# Nanobody substitutions against a PTS sugar transporter subunit IIA

The target is subunit IIA of a phosphotransferase system (PTS) sugar transporter from Lactobacillaceae, possibly a single domain of the protein. The site comprises two largely helical stretches, Glu18 to Lys26 and Met98 to Ile106, where hydrophobic side chains lie alongside glutamates.

Target sequence: MIPILVITHGESASKLVETAEMITGKQDECQTVKFVMGESLDKLKDDIVDHINKFENTSDMLCLADLKGGTPFNVLVELTKKYPKMDIITGVNVPMLMETFIQRTIGISKENLIRKAIDAGHKGIYRYEHVLSKKDDEEF

Starting nanobody: QVQLQESGGGLVQAGGSLRLSCAVSGITSGFYIVYWYRQAPGKQRELVAIIVDSSKTLYADSAKGRFTISRDNTKNTVYLQMDNLKPEDTAVYYCNARANMQEYWGQGTQVTVSS

Predicted structure:
Amino acid sequence: MIPILVITHGESASKLVETAEMITGKQDECQTVKFVMGESLDKLKDDIVDHINKFENTSDMLCLADLKGGTPFNVLVELTKKYPKMDIITGVNVPMLMETFIQRTIGISKENLIRKAIDAGHKGIYRYEHVLSKKDDEEF
Amino acid sequence: QVQLQESGGGLVQAGGSLRLSCAVSGITSGFYIVYWYRQAPGKQRELVAIIVDSSKTLYADSAKGRFTISRDNTKNTVYLQMDNLKPEDTAVYYCNARANMQEYWGQGTQVTVSS
């Protein structure tokens, strides 16, 4: 099972995972890391490494970050030197997490998991469209 | 209270077909995912198929092309249609539902495929 690390500014990593788990059920091999204001980059790096070490297989993981170019993302990019098989996706959302958790249970390759996770993240975002009908319920 | 009840197992000859049913009651959230697992004697339980909703299904490689998972929301029942059965498909088949951060199991139904 491909290990999943979710990392965000503030508390949203754990809360996004909790939301997805309300639907998919409890997820093993999933770790969450928050970046708090005023935290040193070395502290964040150590925290990420500590969470990665809880995985059964630390060499092959998928990381989901909130913002491309944000501090969590930049520290993950630096850590790819230590974990050359680490992959990183940005823009984590609930549809992406749901797809990731479901697909990894069926023996999917990491390359296919990444493609499906990204697609789900986009397709899970839509503008509600209602059938527009002219209503004549206004009275004068 | 949540209850899962499997049915439809039995003895069948190789090349035959069976349809398993999983009746789901007591899930009030409106969101739940159903998994079919199987366990042969002396082996680890293995995933067979997943249904998220009527349009989203996933299959283990051993089941692709032979098994079809489906769901009837009016009966709150999930089906596993098993075609072209082989002796290696012999196992106890379990349905599993996941909702509200909880996991629920049925009692299992025996499928025996004779050569």

All structures and binding changes are computed by a structure prediction model, not measured. Numbering is sequential along each chain, and residues belong to the nanobody unless labelled as the target's. Each variant is compared with its parent, the best design up to that point.

## 1. Val52→Phe

Val52, in CDR2, packs against target Ile102. With phenylalanine there, the modelled interface deteriorates and the parent is kept. The variant has no reliable pose, possibly because the ring lacks room in these surroundings.

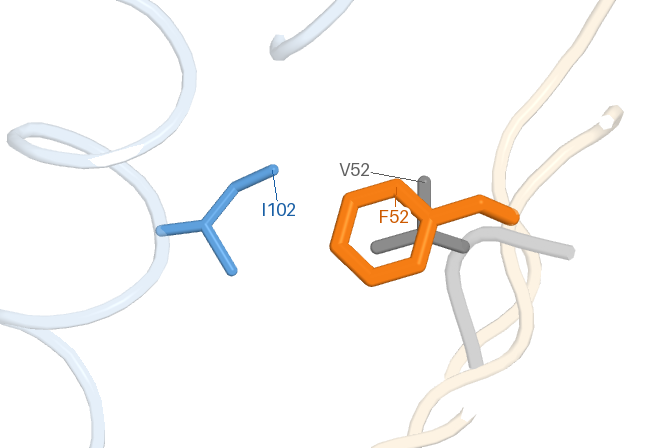
Val52→Phe beside target Ile102, with the old side chain gray, the new one orange and target residues blue. Throughout, dashed lines are the polar contacts of just the one model drawn; the text counts only contacts that most of the models share.

## 2. Ile33→Leu, Ser54→Glu and Met101→Arg

Ile33 (CDR1) contacts target Ile23, Thr24 and Ile102, while Ser54 (CDR2) has no steady partner. Met101 (CDR3) rests on target Glu18, Glu21 and Met22.

This variant is expected to be a stronger binder and becomes the parent. Leu33 keeps target Thr24 and Ile102, and Glu54 remains unengaged. Arg101 forms a salt bridge and a backbone hydrogen bond with target Glu21, though it approaches the like-charged target Lys26. The charge pairing plausibly helps, but no substitution is isolated.

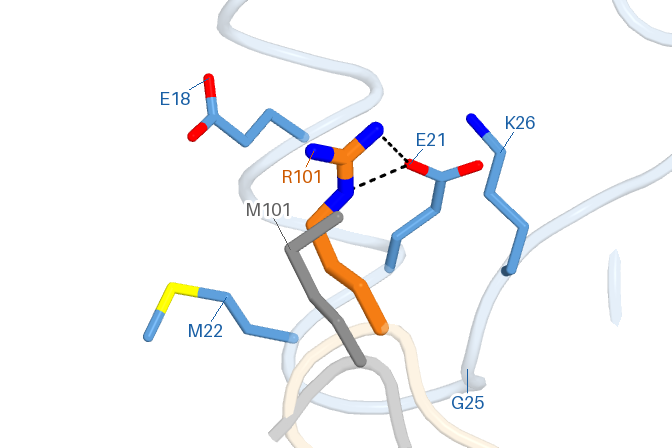
Met101→Arg with target Glu18, Glu21, Met22, Gly25 and Lys26.

## 3. Phe31→Leu, Leu33→Phe and Tyr35→Arg

Within CDR1, Phe31 contacts target Ile23, Leu33 meets target Thr24 and Ile102, and Tyr35 grazes target Thr24 and Thr105. The variant falls far behind in the prediction, without a dependable pose. Crowding at 33 or a partly buried charge at 35 could be responsible.

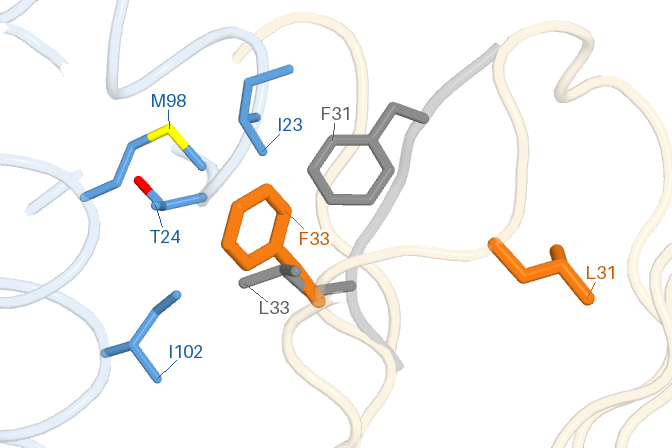
Leu33→Phe and Phe31→Leu, overlaid on the parent's pose, with target Ile23, Thr24, Met98 and Ile102.

## 4. Gly30→Ser, Asp53→Asn and Lys56→Tyr

Gly30 (CDR1) and Asp53 (CDR2) lack steady contacts, whereas Lys56 (CDR2) forms a salt bridge with target Glu99. Predicted binding is essentially unchanged, so the parent stays.

Ser30 and Asn53 find no partners. Tyr56 lies against target Glu99 and hydrogen-bonds to it and to target Gln103. These gains may be offset by losing the salt bridge and the packing of Leu58 against target Ile102 and Ile106.

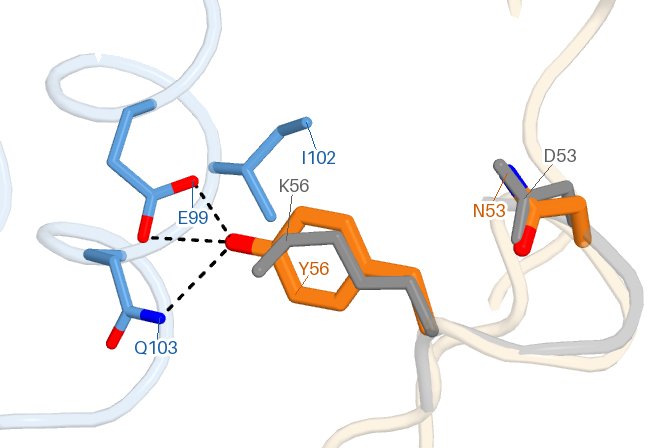
Lys56→Tyr and Asp53→Asn with target Glu99, Ile102 and Gln103.

## 5. Phe31→Met

Phe31 rests against target Ile23. With methionine, the modelled interface holds level, and the substitution is not adopted. Met31 keeps the contact, suggesting that it does not require a ring.

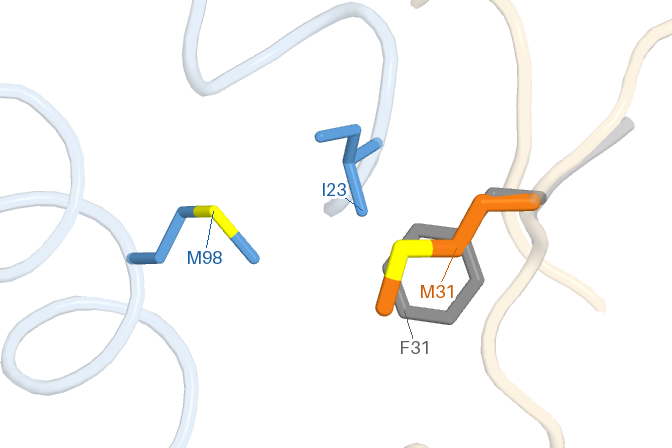
Phe31→Met with target Ile23 and Met98.

## 6. Leu33→Phe

Leu33 sits against target Thr24 and Ile102. The phenylalanine variant is much less likely to bind, by the model, and cannot be placed with confidence. The ring is probably too bulky, and this substitution alone could account for the loss in variant 3.

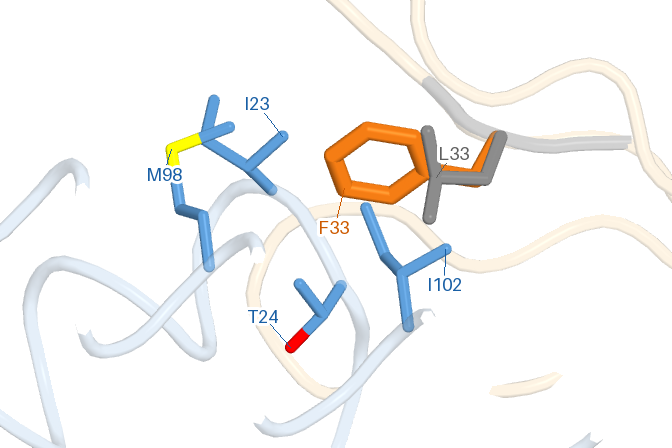
Leu33→Phe, overlaid on the parent's pose, with target Ile23, Thr24, Met98 and Ile102.

## 7. Ser55→Thr

Ser55, in CDR2, makes no lasting contact with the target. Threonine leaves the prediction about the same and is not kept. It too is unengaged, so its extra methyl group presumably has nothing to meet.

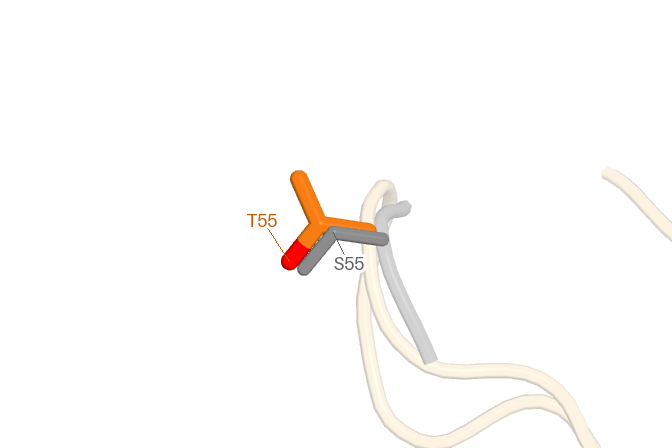
Ser55→Thr, with no target residue close enough to draw.

## 8. Tyr35→Thr

Tyr35 only brushes target Thr24 and Thr105. The threonine variant is expected to be a weaker binder, and its pose is uncertain. A short, polar side chain may leave this part of the binding face poorly filled.

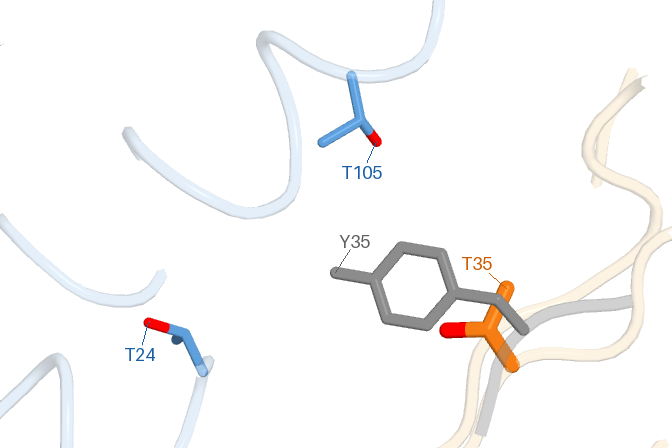
Tyr35→Thr with target Thr24 and Thr105.

## 9. Tyr35→Leu

The same tyrosine, at the edge of target Thr24 and Thr105, is replaced by leucine. The modelled interface improves, and Leu35 is carried forward.

Leu35 itself only skims target Thr105, but Ile50 (CDR2) now packs against that residue, and Arg101 is no longer close to target Lys26. The benefit may be indirect: leucine could let the surfaces settle together while providing hydrophobic bulk that threonine lacks.

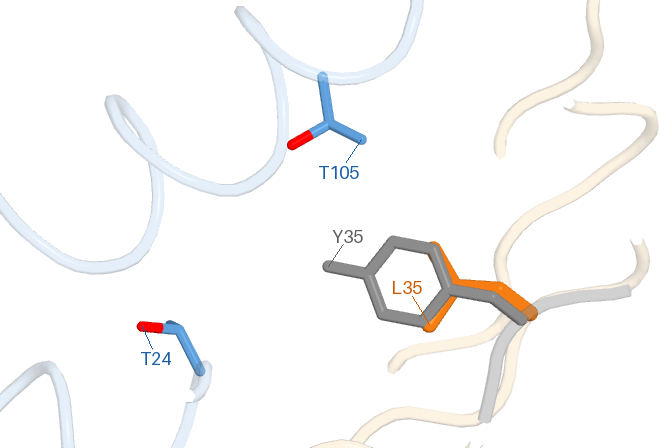
Tyr35→Leu with target Thr24 and Thr105.

## 10. Phe31→Tyr, Leu35→Ile and Asn100→Lys

Phe31 contacts target Ile23, Leu35 lightly touches target Thr105, and Asn100 (CDR3) shares a backbone hydrogen bond with target Met22. The modelled interface deteriorates sharply, leaving no credible pose. The added hydroxyl, altered branching and new charge could each disturb the fit, and their effects cannot be separated.

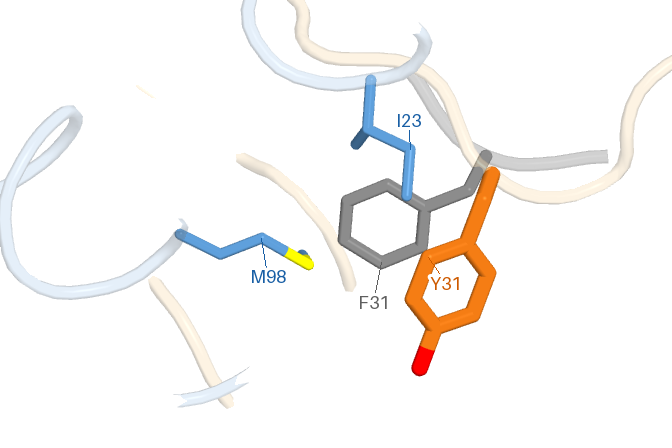
Phe31→Tyr with target Ile23 and Met98.

## 11. Leu33→Tyr

Tyrosine replaces the leucine that contacts target Thr24 and Ile102. A much weaker binder is expected, and no pose is well supported. As with phenylalanine, the space appears unsuited to an aromatic ring.

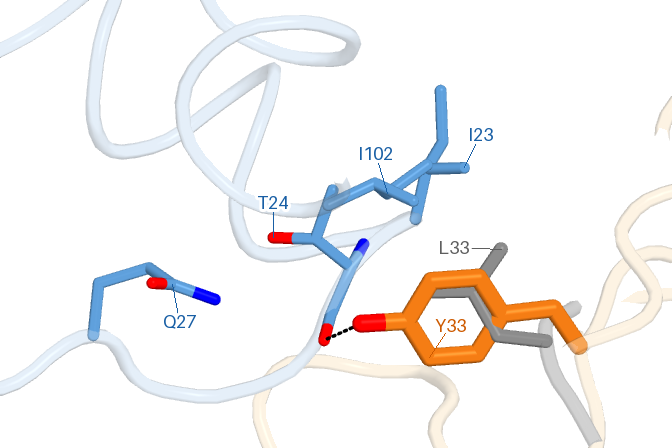
Leu33→Tyr with target Ile23, Thr24, Gln27 and Ile102.

## 12. Lys56→Tyr

Lys56, the salt-bridge partner of target Glu99, is now changed alone. The variant comes out far behind in the prediction and has no reliable pose.

Losing the charge pair is a plausible cause, yet variant 4 tolerates the same tyrosine. That variant also differs at 30, 35 and 53, so the cost seems to depend on context.

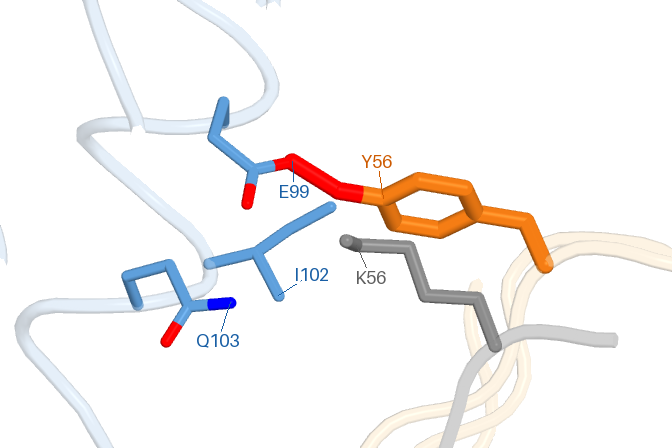
Lys56→Tyr with target Glu99, Ile102 and Gln103.

## 13. Gln102→Asn

The nanobody's Gln102, in CDR3, grazes target Gly25 and Lys26. Asparagine is about as likely to bind, by the model, and the parent is retained. The shorter amide keeps both marginal contacts, consistent with a peripheral role.

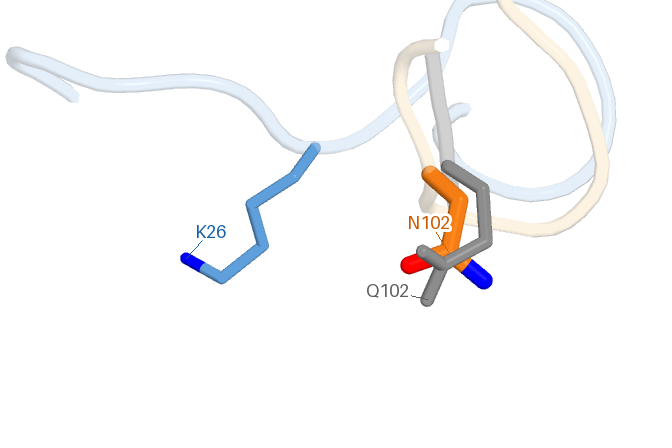
Gln102→Asn beside target Lys26.

## 14. Leu33→Asn

Leu33, lying against target Thr24 and Ile102, is exchanged for a polar residue of similar size. The variant drops far behind in the prediction, with its placement unresolved. Size alone seems insufficient, since an amide is a poor partner for the hydrocarbon side chain of target Ile102.

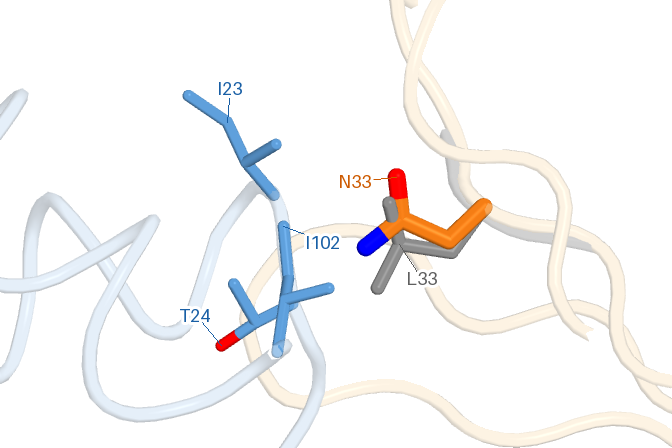
Leu33→Asn, overlaid on the parent's pose, with target Ile23, Thr24 and Ile102.

## 15. Gln102→Tyr

Gln102 has only glancing contact with target Gly25 and Lys26. With tyrosine, a weaker binder is expected, so glutamine stays. Tyr102 makes the same light contacts, which leave the decline unexplained.

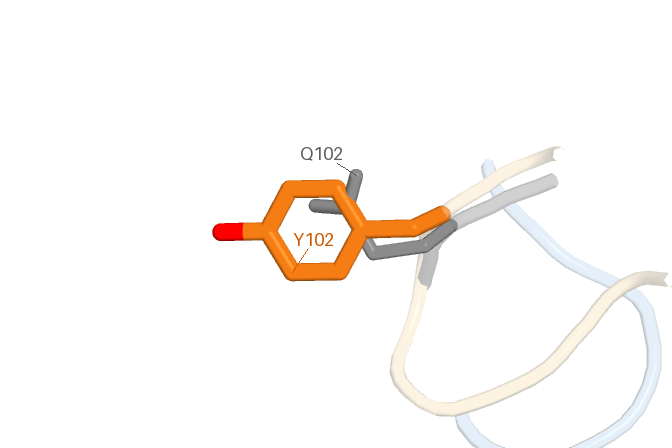
Gln102→Tyr, with no target residue close enough to draw.

## 16. Arg98→Tyr

The nanobody's Arg98, in CDR3, packs against target Thr24. Tyrosine makes the design much less likely to bind, by the model, and no convincing pose emerges. A rigid ring may be unable to follow the surface as the flexible arginine does.

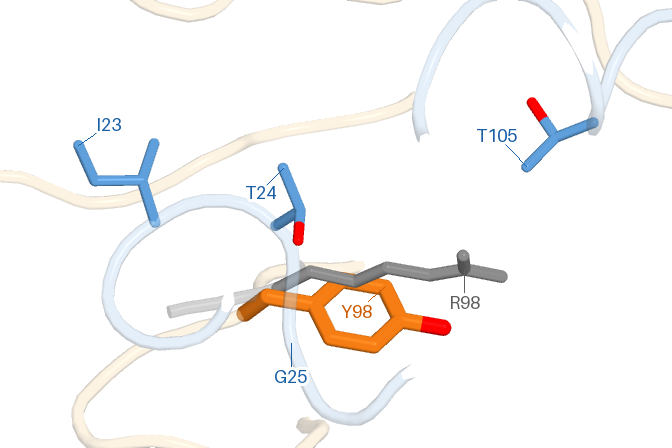
Arg98→Tyr with target Ile23, Thr24, Gly25 and Thr105.

## 17. Val52→Phe

Val52 still contacts target Ile102, but the parent now carries Leu33, Leu35, Glu54 and Arg101. Here phenylalanine comes out ahead in the prediction and is adopted.

Phe52 packs against target Ile23 and Met98 instead, while Arg101 again lies near target Lys26. The intervening substitutions may give the ring access to this hydrophobic patch, which would explain the contrast with variant 1.

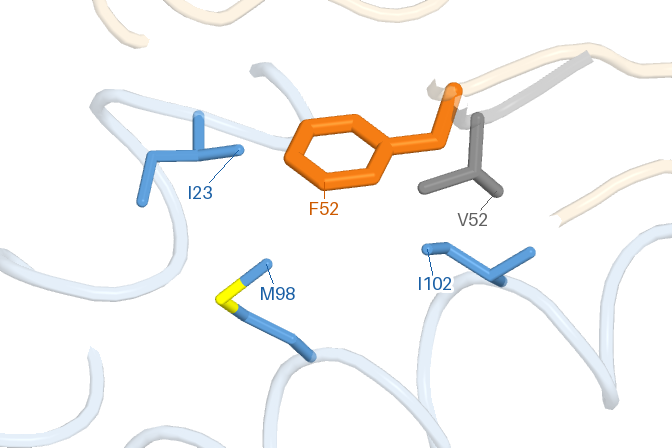
Val52→Phe with target Ile23, Met98 and Ile102.

## 18. Phe31→Met

Phe31 contacts target Ile23, which Phe52 now also touches. With methionine, the modelled interface improves, and the substitution is kept.

Met31 retains the same partner, so contacts alone do not explain the gain. A flexible chain may share target Ile23 with Phe52 more easily than a second ring does. This fits the neutral result in variant 5, although that parent also lacks Leu35.

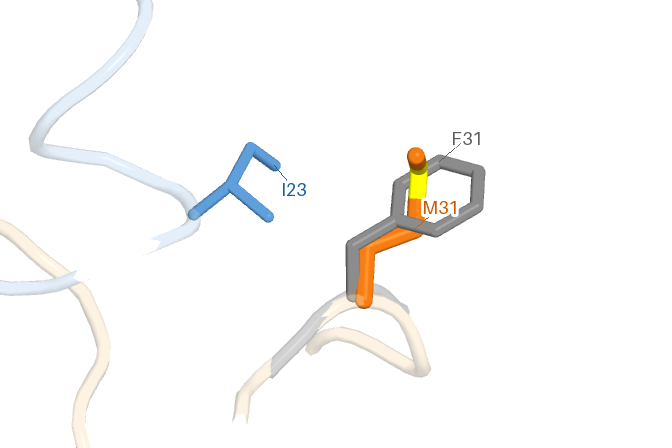
Phe31→Met beside target Ile23.

## The final design

Variant 18 is the best overall, carrying Phe31→Met, Ile33→Leu, Tyr35→Leu, Val52→Phe, Ser54→Glu and Met101→Arg. It is expected to be a much stronger binder than the starting nanobody, though confidence in its modelled interface is moderate.

Final nanobody: QVQLQESGGGLVQAGGSLRLSCAVSGITSGMYLVLWYRQAPGKQRELVAIIFDESKTLYADSAKGRFTISRDNTKNTVYLQMDNLKPEDTAVYYCNARANRQEYWGQGTQVTVSS

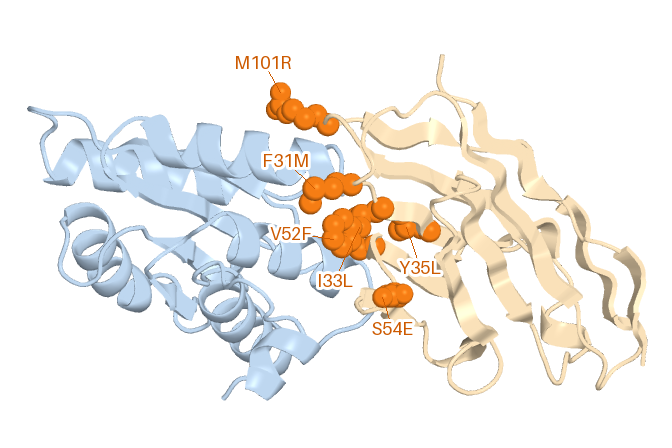
The final complex, with the target pale blue, the nanobody pale orange and side chains that differ from the start as orange spheres.

## What the target wants from a binder

The predictions favor a closely fitted hydrophobic centre. Leu33 covers target Thr24 and Ile102, Met31 and Phe52 share target Ile23, and Phe52 also reaches target Met98. Framework Leu47, with Ile50 and Leu58, covers the stretch from target Ile102 to Ile106, and leucine is the preferred residue tested at nearby position 35.

Around this centre, the favored design pairs positive side chains with glutamates: Lys56 with target Glu99, and Arg101 with target Glu21. Arg98 rests on target Thr24, and Asn100 and Arg101 supply backbone hydrogen bonds to target Met22 and Glu21, respectively.

The predictions argue against aromatic or polar residues at nanobody position 33, threonine at 35, and tyrosine at 98 or 102. Tyrosine at 56 is at best neutral. Phe52 and Met31 help only after other substitutions, so the preferred side chain at a position can depend on the rest of the interface.